# Side-chain substitutions in a minibinder against a Burkholderiales cupin protein

The target was a cupin type-2 domain-containing protein from Burkholderiales, possibly a single domain of it. Its binding site spanned an N-terminal helix, neighbouring strands and loops, and a proline-rich C-terminal tail. All structures and outcomes described here were computed, and none rests on a binding measurement.

Target sequence: MKRTARVALATLIVAAASVAHAQGSGISRTEVLKQDVSVPGRQAVVARVEVPPHAVLGWHTHFGDEISYVTTGDLTLMVAGRPQQTVHAGGAFVVPAGIAHSVRNDGTTPVELVTVHVVDKGKPLATPASAPVATQ

Starting 76-residue minibinder: GKIEIEELESDDDLLRFKYHEDDDYFYFSVFRDPEEKNLQIFLYDKDNNLLKMITYDLEKYPGVFDQVMDFVKENQ

Each mutant was made from the current lead, initially the starting design, and compared with it. All substitutions were in the binder.

## Contacts around the binder's sheet

D33S/Y56Q/K60R replaced Asp33, which hydrogen-bonded to the backbone of target Ala131, Tyr56, which rested on target Gly24, and Lys60, which had no steady partner. The mutant was predicted to weaken binding. It could not be placed reliably on the target, so the responsible substitution was unclear.

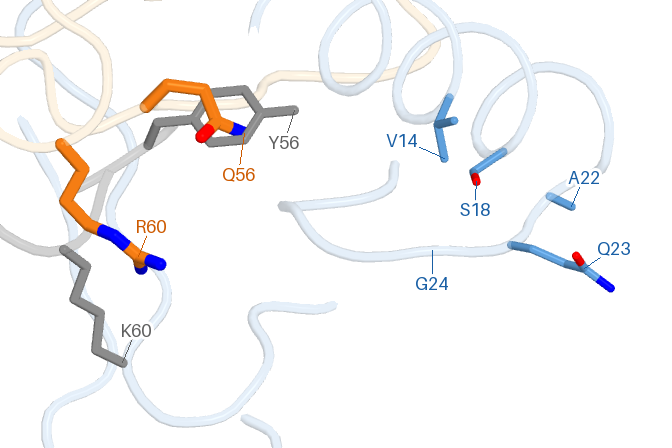
Y56Q and K60R are shown with target Ser18, Gln23 and Gly24, with old side chains in gray, new ones in orange and target residues in blue. Throughout, dashed lines are the polar contacts of just the one model drawn; the text goes by what most predictions agree on, which may be fewer bonds.

In F26W/D33E/F42D, a longer acid at position 33 accompanied changes to Phe26, which lay against target Arg6 and Leu9, and Phe42, which contacted target His60 and Ala126 through Pro128. This combination was predicted to destabilize the complex. No dependable binding mode emerged. Placing a charge at the well-packed position 42 was a plausible cause, though it was not tested alone.

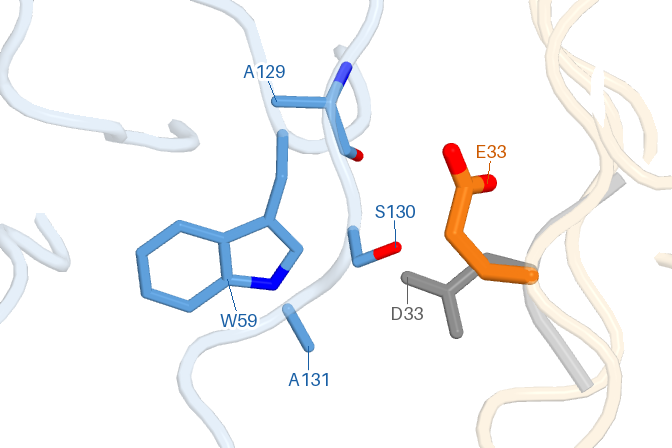
D33E is overlaid on the current lead's pose beside target Trp59, Ser130 and Ala131.

D33I/E36M/Q67F put hydrophobic side chains in place of Asp33, next to target Ala131, Glu36, against target Trp59 and Ala131, and Gln67, against target Ser18. The result was expected to be a weaker binder. Its position on the target was uncertain, although isoleucine could not have supplied the side-chain hydrogen bond of an aspartate.

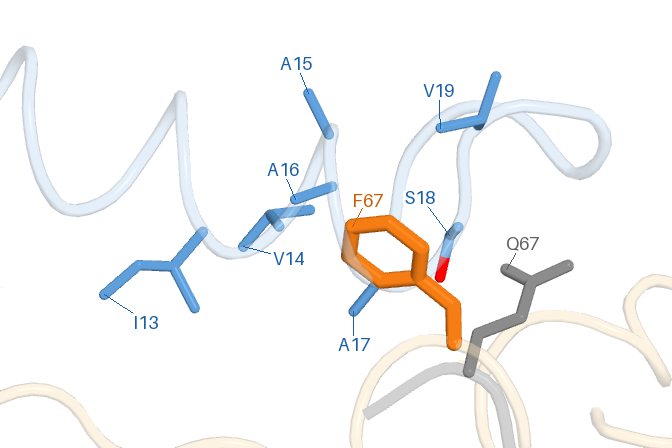
Q67F is superimposed on the current lead's pose, with target Ile13 through Val19.

## Aromatic residues facing the target's helix and tail

Y19W enlarged a second-strand ring that touched Leu9 and Ile13 of the target helix. The substitution was predicted to be harmless but no real improvement, and it was not kept. Trp19 made no lasting target contact, suggesting that the tyrosine's packing contributed little in this pose.

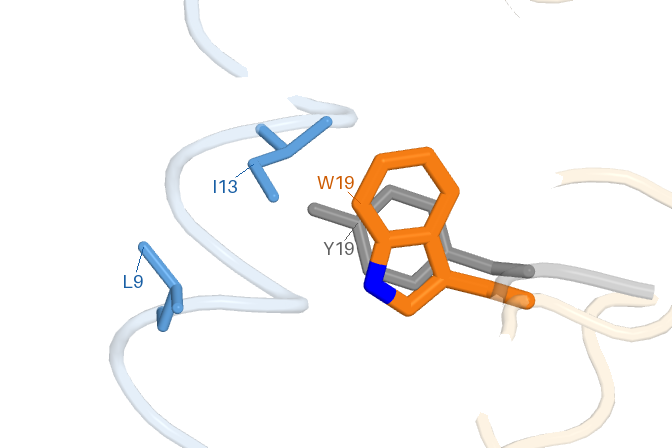
Y19W is shown with target Leu9 and Ile13.

F31L/E36K/Y44E altered residues along the target's tail. Phe31 had covered target Pro128, Ala129 and Ser130, Glu36 had met Trp59 and Ala131, and Tyr44 had touched Pro124 while hydrogen-bonding to the Ala126 backbone. Together the substitutions were predicted to be harmful. The complex was poorly defined, possibly because aromatic surface was lost as the local charges changed.

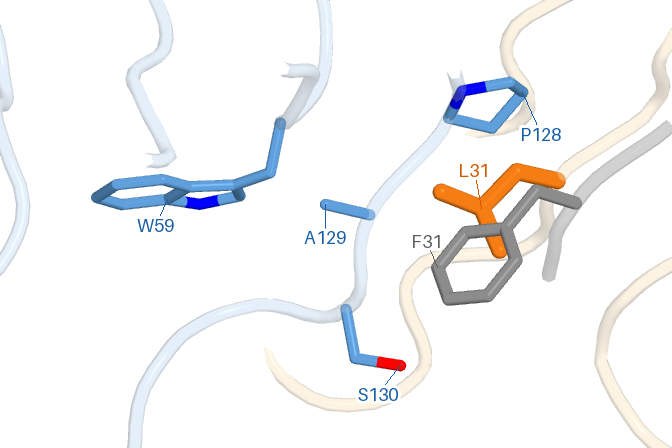
F31L appears beside target Trp59, Pro128, Ala129 and Ser130.

F31E changed only the ring lying over target Pro128 through Ser130. It was predicted to destabilize the complex, and no convincing arrangement of the chains was found. Aromatic rings stack well against proline, whereas a carboxylate is costly to remove from water, so glutamate was probably a poor match for this patch.

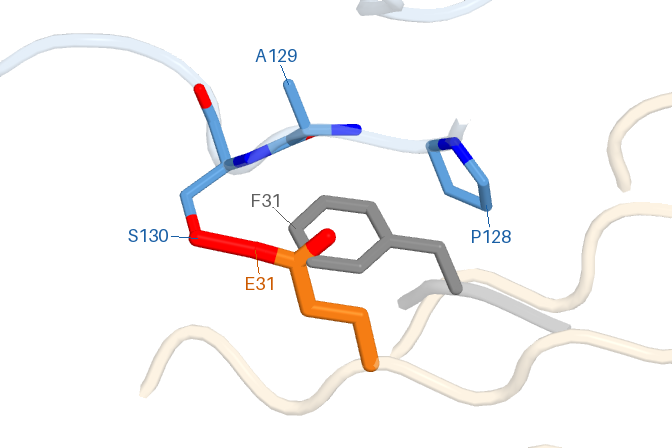
F31E is shown with target Pro128, Ala129 and Ser130.

D24V/F26W/F31R replaced Asp24, which formed a salt bridge with target Arg6, along with Phe26 on the target helix and Phe31 on the tail. Binding was predicted to weaken, and the mutant had no reliable placement. A charge at position 31 may again have been unfavorable, but the accompanying substitutions prevented a firm assignment.

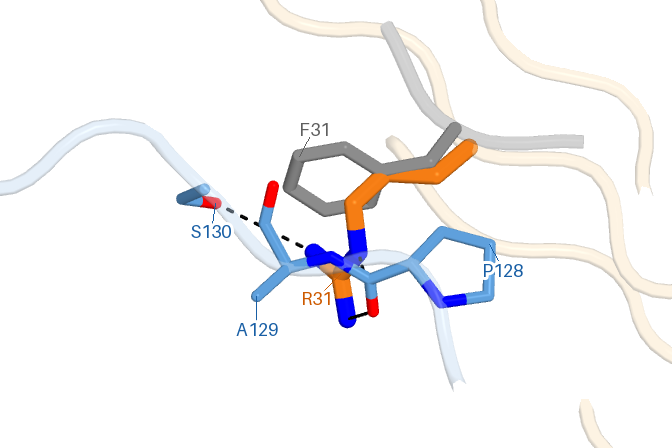
F31R is drawn alongside target Pro128 through Ser130.

F31W/Q40Y/Y56V enlarged the ring over target Pro128 and shortened the side chain on target Gly24. It also replaced Gln40, which hydrogen-bonded to the backbone of target Gly58 and Trp59 and touched Pro128. The mutant was expected to be a weaker binder. Its binding geometry remained unresolved, and crowding by larger rings near target Pro128 was one possible explanation.

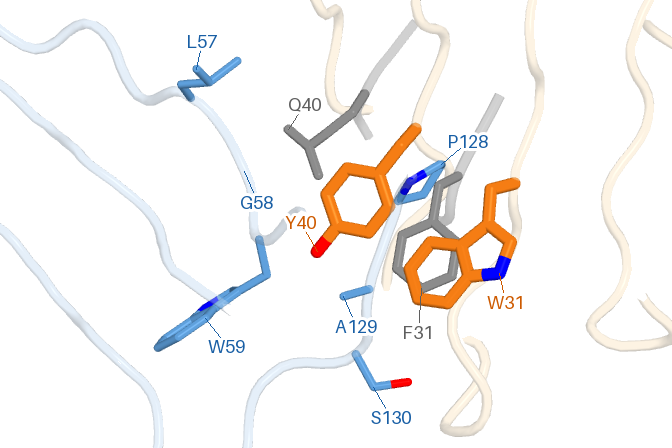
Q40Y and F31W are shown with target Gly58, Trp59 and Pro128 through Ser130.

E21D/F31V/F42L shortened Glu21, which only grazed target Leu9, and made aliphatic the phenylalanines that shared target Pro128. These substitutions were predicted to be harmful and left no trustworthy model of the complex. Hydrophobic character alone may not have replaced the broad, flat rings, although no substitution was isolated.

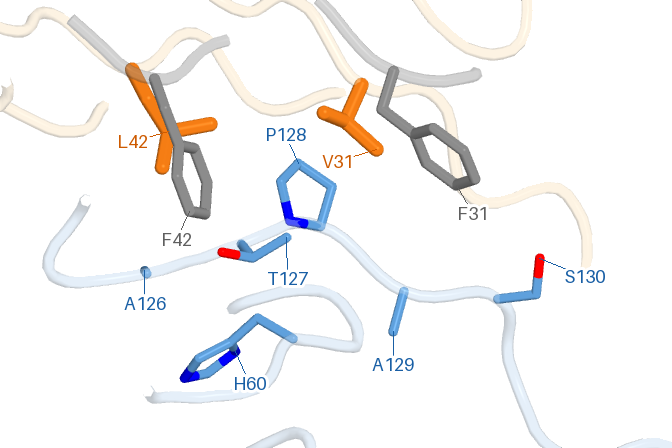
F42L and F31V appear with target His60 and Ala126 through Ser130.

## The binder's helix and third strand

E21Q/M53I/F71L neutralized Glu21 at the fringe of target Leu9, and changed Met53, against target Leu57, and the helical Phe71, against target Ile13. The set was predicted to destabilize the complex. With no well-defined pose, the contacts offered no explanation for the effect of these fairly conservative changes.

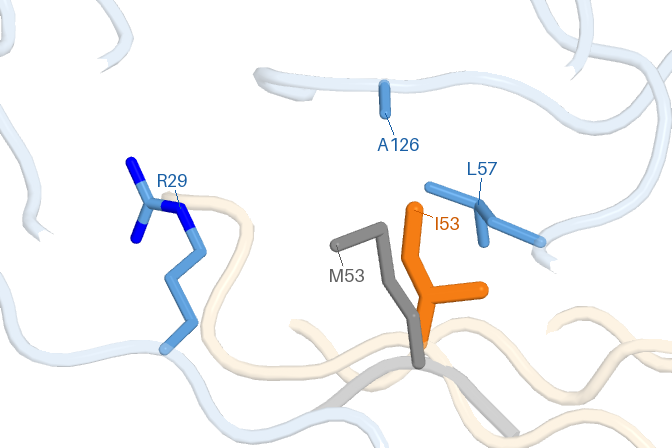
M53I is overlaid on the current lead's pose near target Arg29, Leu57 and Ala126.

D33L/F42N/Q67V removed the aspartate bonded to target Ala131, the ring between target His60 and Pro128, and the glutamine beside target Ser18. A weaker binder was expected, and its orientation could not be established. As in the mutant containing F42D, a small polar residue may have been unable to fill the space left by Phe42.

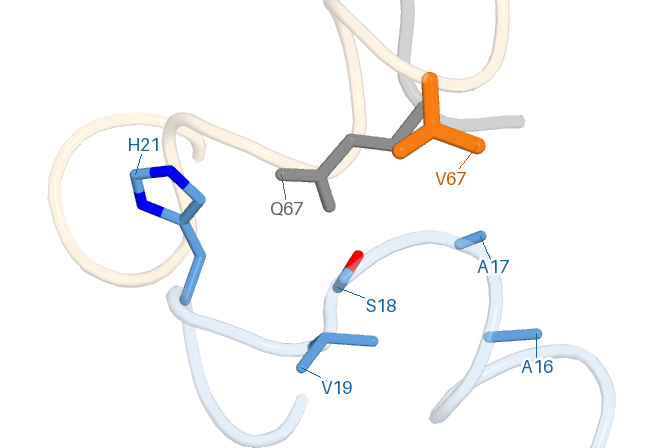
Q67V is laid onto the current lead's pose beside target Ala17, Ser18 and Val19.

F26W on its own enlarged the ring contacting target Arg6 and Leu9. It was predicted to leave binding about unchanged, so the starting design remained the current lead. Trp26 kept target Leu9 but not Arg6, and binder Phe42 lost touch with target Thr127. This tolerance suggested that the earlier mutants containing F26W had suffered mainly from their other substitutions.

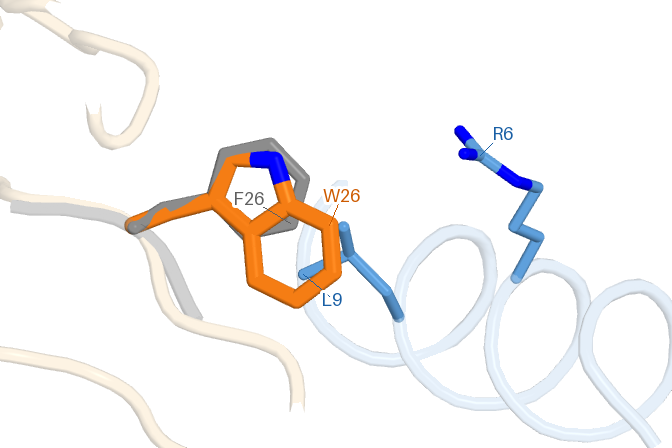
F26W is shown with target Arg6 and Leu9.

D24N exchanged the acid paired with target Arg6 for a neutral amide of similar size. It was predicted to strengthen binding, and the mutant became the current lead. The binder shifted, bringing its Asn24 against target Thr4, its Leu14 against Pro128, and its Tyr19 and Phe26 against Ala8. The new packing apparently outweighed the lost salt bridge.

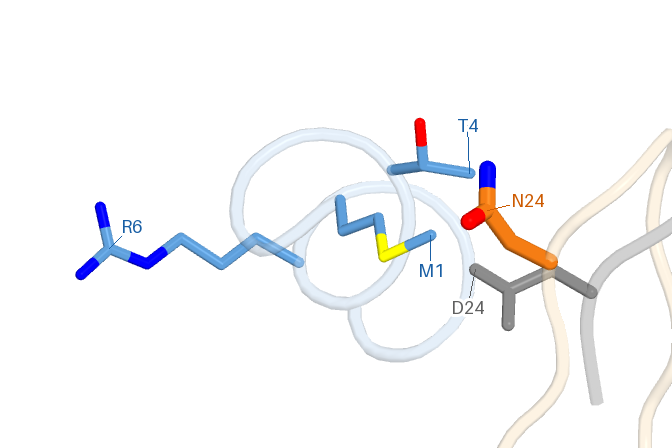
D24N is drawn with target Met1, Thr4 and Arg6.

## The binder's loops and fifth strand

E35R/L50M/L51F changed Glu35, a loop residue without a steady partner, and Leu51, which only brushed target Ala5. It also replaced Leu50, which lay against target Arg29 and Leu125 and made a backbone hydrogen bond to Arg29. The mutant was predicted to stabilize the complex greatly and became the current lead.

The pose shifted again. Binder Arg35 contacted target Ala131 and Val133 and hydrogen-bonded to the Ala131 backbone. Met50 retained the bond to target Arg29 and touched Leu125 and Ala126, while Phe51 paired backbone to backbone with Arg29. Elsewhere, binder Phe28, Asn49 and Gln67 reached target Ala17, Glu31 and Leu9, respectively, while the recently gained contacts of Leu14, Tyr19 and Phe26 disappeared. Better strand pairing and a firmer hold on the tail may both have contributed, but this mutant could not separate them.

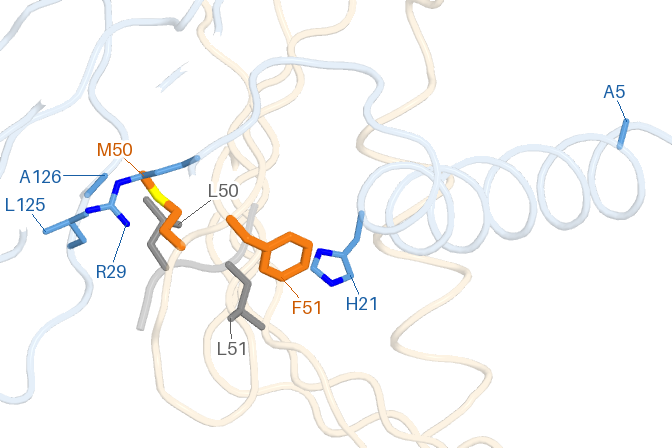
L50M and L51F are shown with target Ala5, Arg29, Leu125 and Ala126.

N24D/R35I/V72I restored the original aspartate, replaced the arginine on target Ala131 and Val133, and enlarged a helical valine. Neither Asn24 nor Val72 had a persistent target contact in the current lead. The combination was predicted to be helpful, and all three substitutions were carried forward.

After another shift, Ile35 rested on target Ala131, Asp24 skimmed target Ala5, and Ile72 still lacked a steady partner. Binder Leu14 regained target Pro128, and Tyr19 met Leu9 and Leu12. In exchange, binder Phe28 left target Ala17, Gln67 left Leu9, and Gln40 lost its hydrogen bond to Gly58. The benefit may have come from this overall repacking and could not be assigned to one substitution.

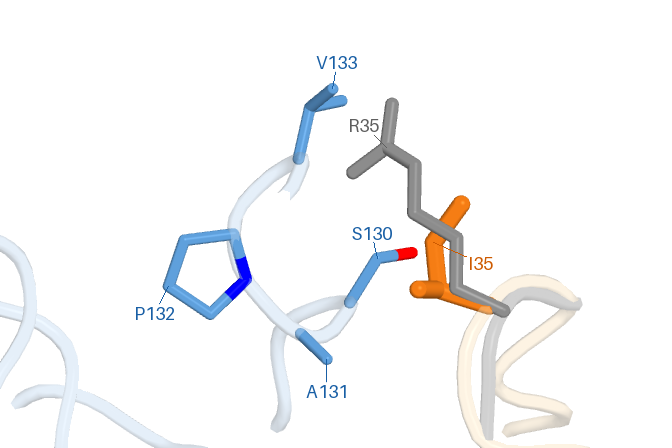
R35I appears beside target Ser130 through Val133.

Y19R/K52L/V64L replaced Tyr19, on target Leu9 and Leu12, and Val64, on target Ala17 and Val19. It also removed Lys52, which ran along target Ala10 and Gly26 and hydrogen-bonded to Ser28. The mutant was predicted to weaken binding. Arg19 retained only target Leu9, Leu52 retained only Gly26, and Leu64 had no steady partner. Binder Phe26, Glu36 and Leu43 also lost packing against target Ala5, Trp59 and Leu9, respectively, so the cost was probably spread across the interface.

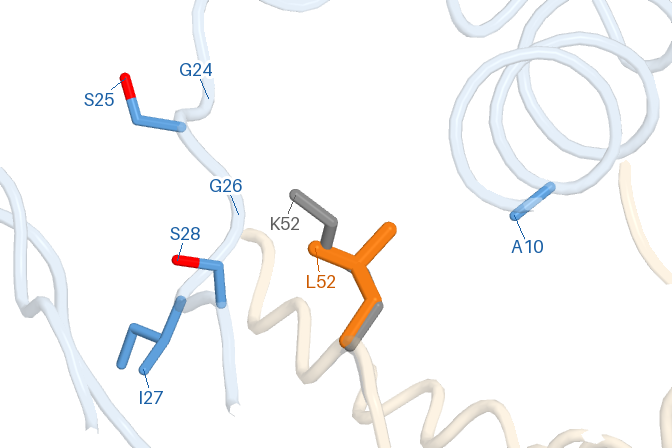
K52L is shown with target Ala10, Gly26 and Ser28.

E36K/Q40N/K52I changed the same lysine together with Glu36, which hydrogen-bonded to target Trp59 and touched Ala131, and Gln40, which lay on target Gly58 and bonded to the Trp59 backbone. It was expected to be a weaker binder. Lys36 kept only target Ala131, Asn40 bonded to the Gly58 backbone instead, and Ile52 met Val7 and Ala10, while contacts along the target helix rearranged. Loss of the hydrogen bonds to target Trp59 and Ser28 was a likely contributor.

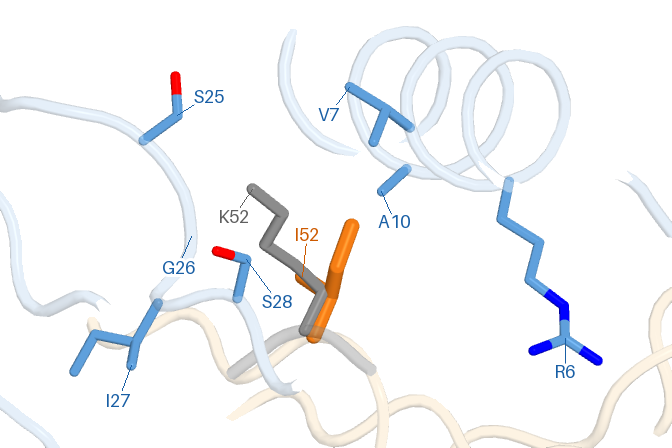
K52I is drawn with target Val7, Ala10, Gly26 and Ser28.

I35E returned the loop residue on target Ala131 to its original glutamate. This single substitution was predicted to destabilize the complex severely. Glu35 still touched target Ala131, binder Gln40 regained its bond to Gly58, and binder Val64 lost Val19. These modest changes did not explain the size of the effect. A desolvation cost, or repulsion from the binder's nearby Asp33 and Glu36, may have been responsible.

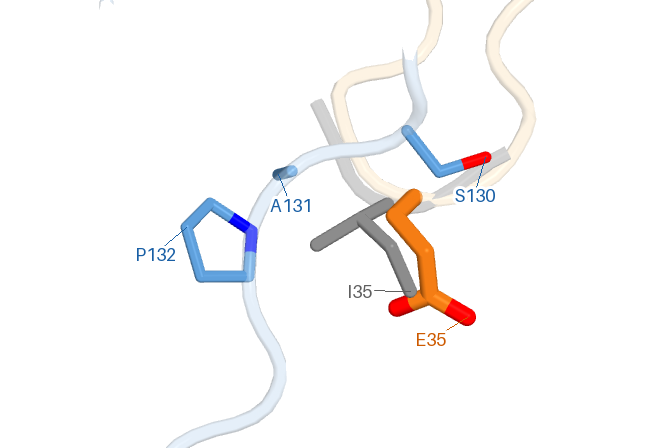
I35E is shown beside target Ser130, Ala131 and Pro132.

F51L restored leucine where phenylalanine had lain against target Arg6 and paired with the Arg29 backbone. Binding was predicted to weaken greatly. Leu51 lost both interactions and touched target Met1 instead. Binder Tyr19 and Ile41 lost packing on the target helix, although Gln40, Phe42 and Asn48 gained contacts along the tail. Because leucine has the same backbone groups, the ring probably supported strand pairing indirectly, by holding the binder in a suitable position.

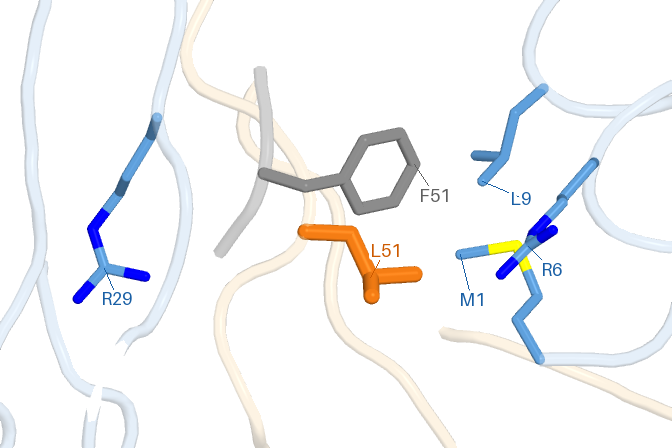
F51L appears with target Met1, Arg6, Leu9 and Arg29.

## The interface as a whole

The best design was the mutant produced by N24D/R35I/V72I, which differed from the start by E35I/L50M/L51F/V72I. It was expected to be a much stronger binder than the starting design, and its interface was modelled with confidence.

Final sequence: GKIEIEELESDDDLLRFKYHEDDDYFYFSVFRDPIEKNLQIFLYDKDNNMFKMITYDLEKYPGVFDQVMDFIKENQ

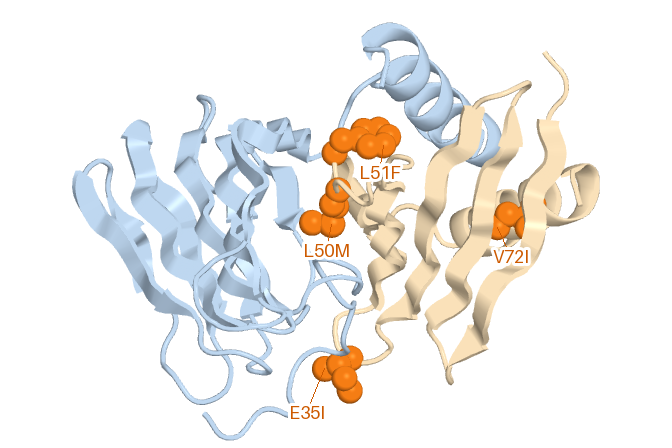
The final complex is shown with the target in pale blue, the binder in pale orange and the side chains that differ from the start as orange spheres.

The predictions favored a binder whose fifth strand paired with the backbone of target Ile27 and Arg29 while neighbouring side chains held the helix and tail. The clearest preferences were for phenylalanine over leucine at binder position 51, isoleucine over glutamate at 35, and phenylalanine over glutamate at 31. Arginine at 35 also appeared in an improved mutant, so avoiding an acid there may matter more than providing a hydrophobic side chain.

Evidence from combined substitutions, which was less certain, favored keeping binder Phe42 against target Pro128 and retaining the hydrogen bonds from Asp33 to target Ala131, from Glu36 and Gln40 to Trp59, and from Lys52 to Ser28. The nonpolar face of the target helix was covered by binder Tyr19, Phe26, Phe28, Ile41, Leu43 and Phe71. In the starting design, tryptophan at 19 or 26 added nothing, and the salt bridge at 24 was dispensable. The predictions argued most directly against an acid at 31 or 35 and leucine at 51, and more tentatively against trading the hydrogen-bonding side chains at 33, 36, 40 and 52 for hydrophobic bulk.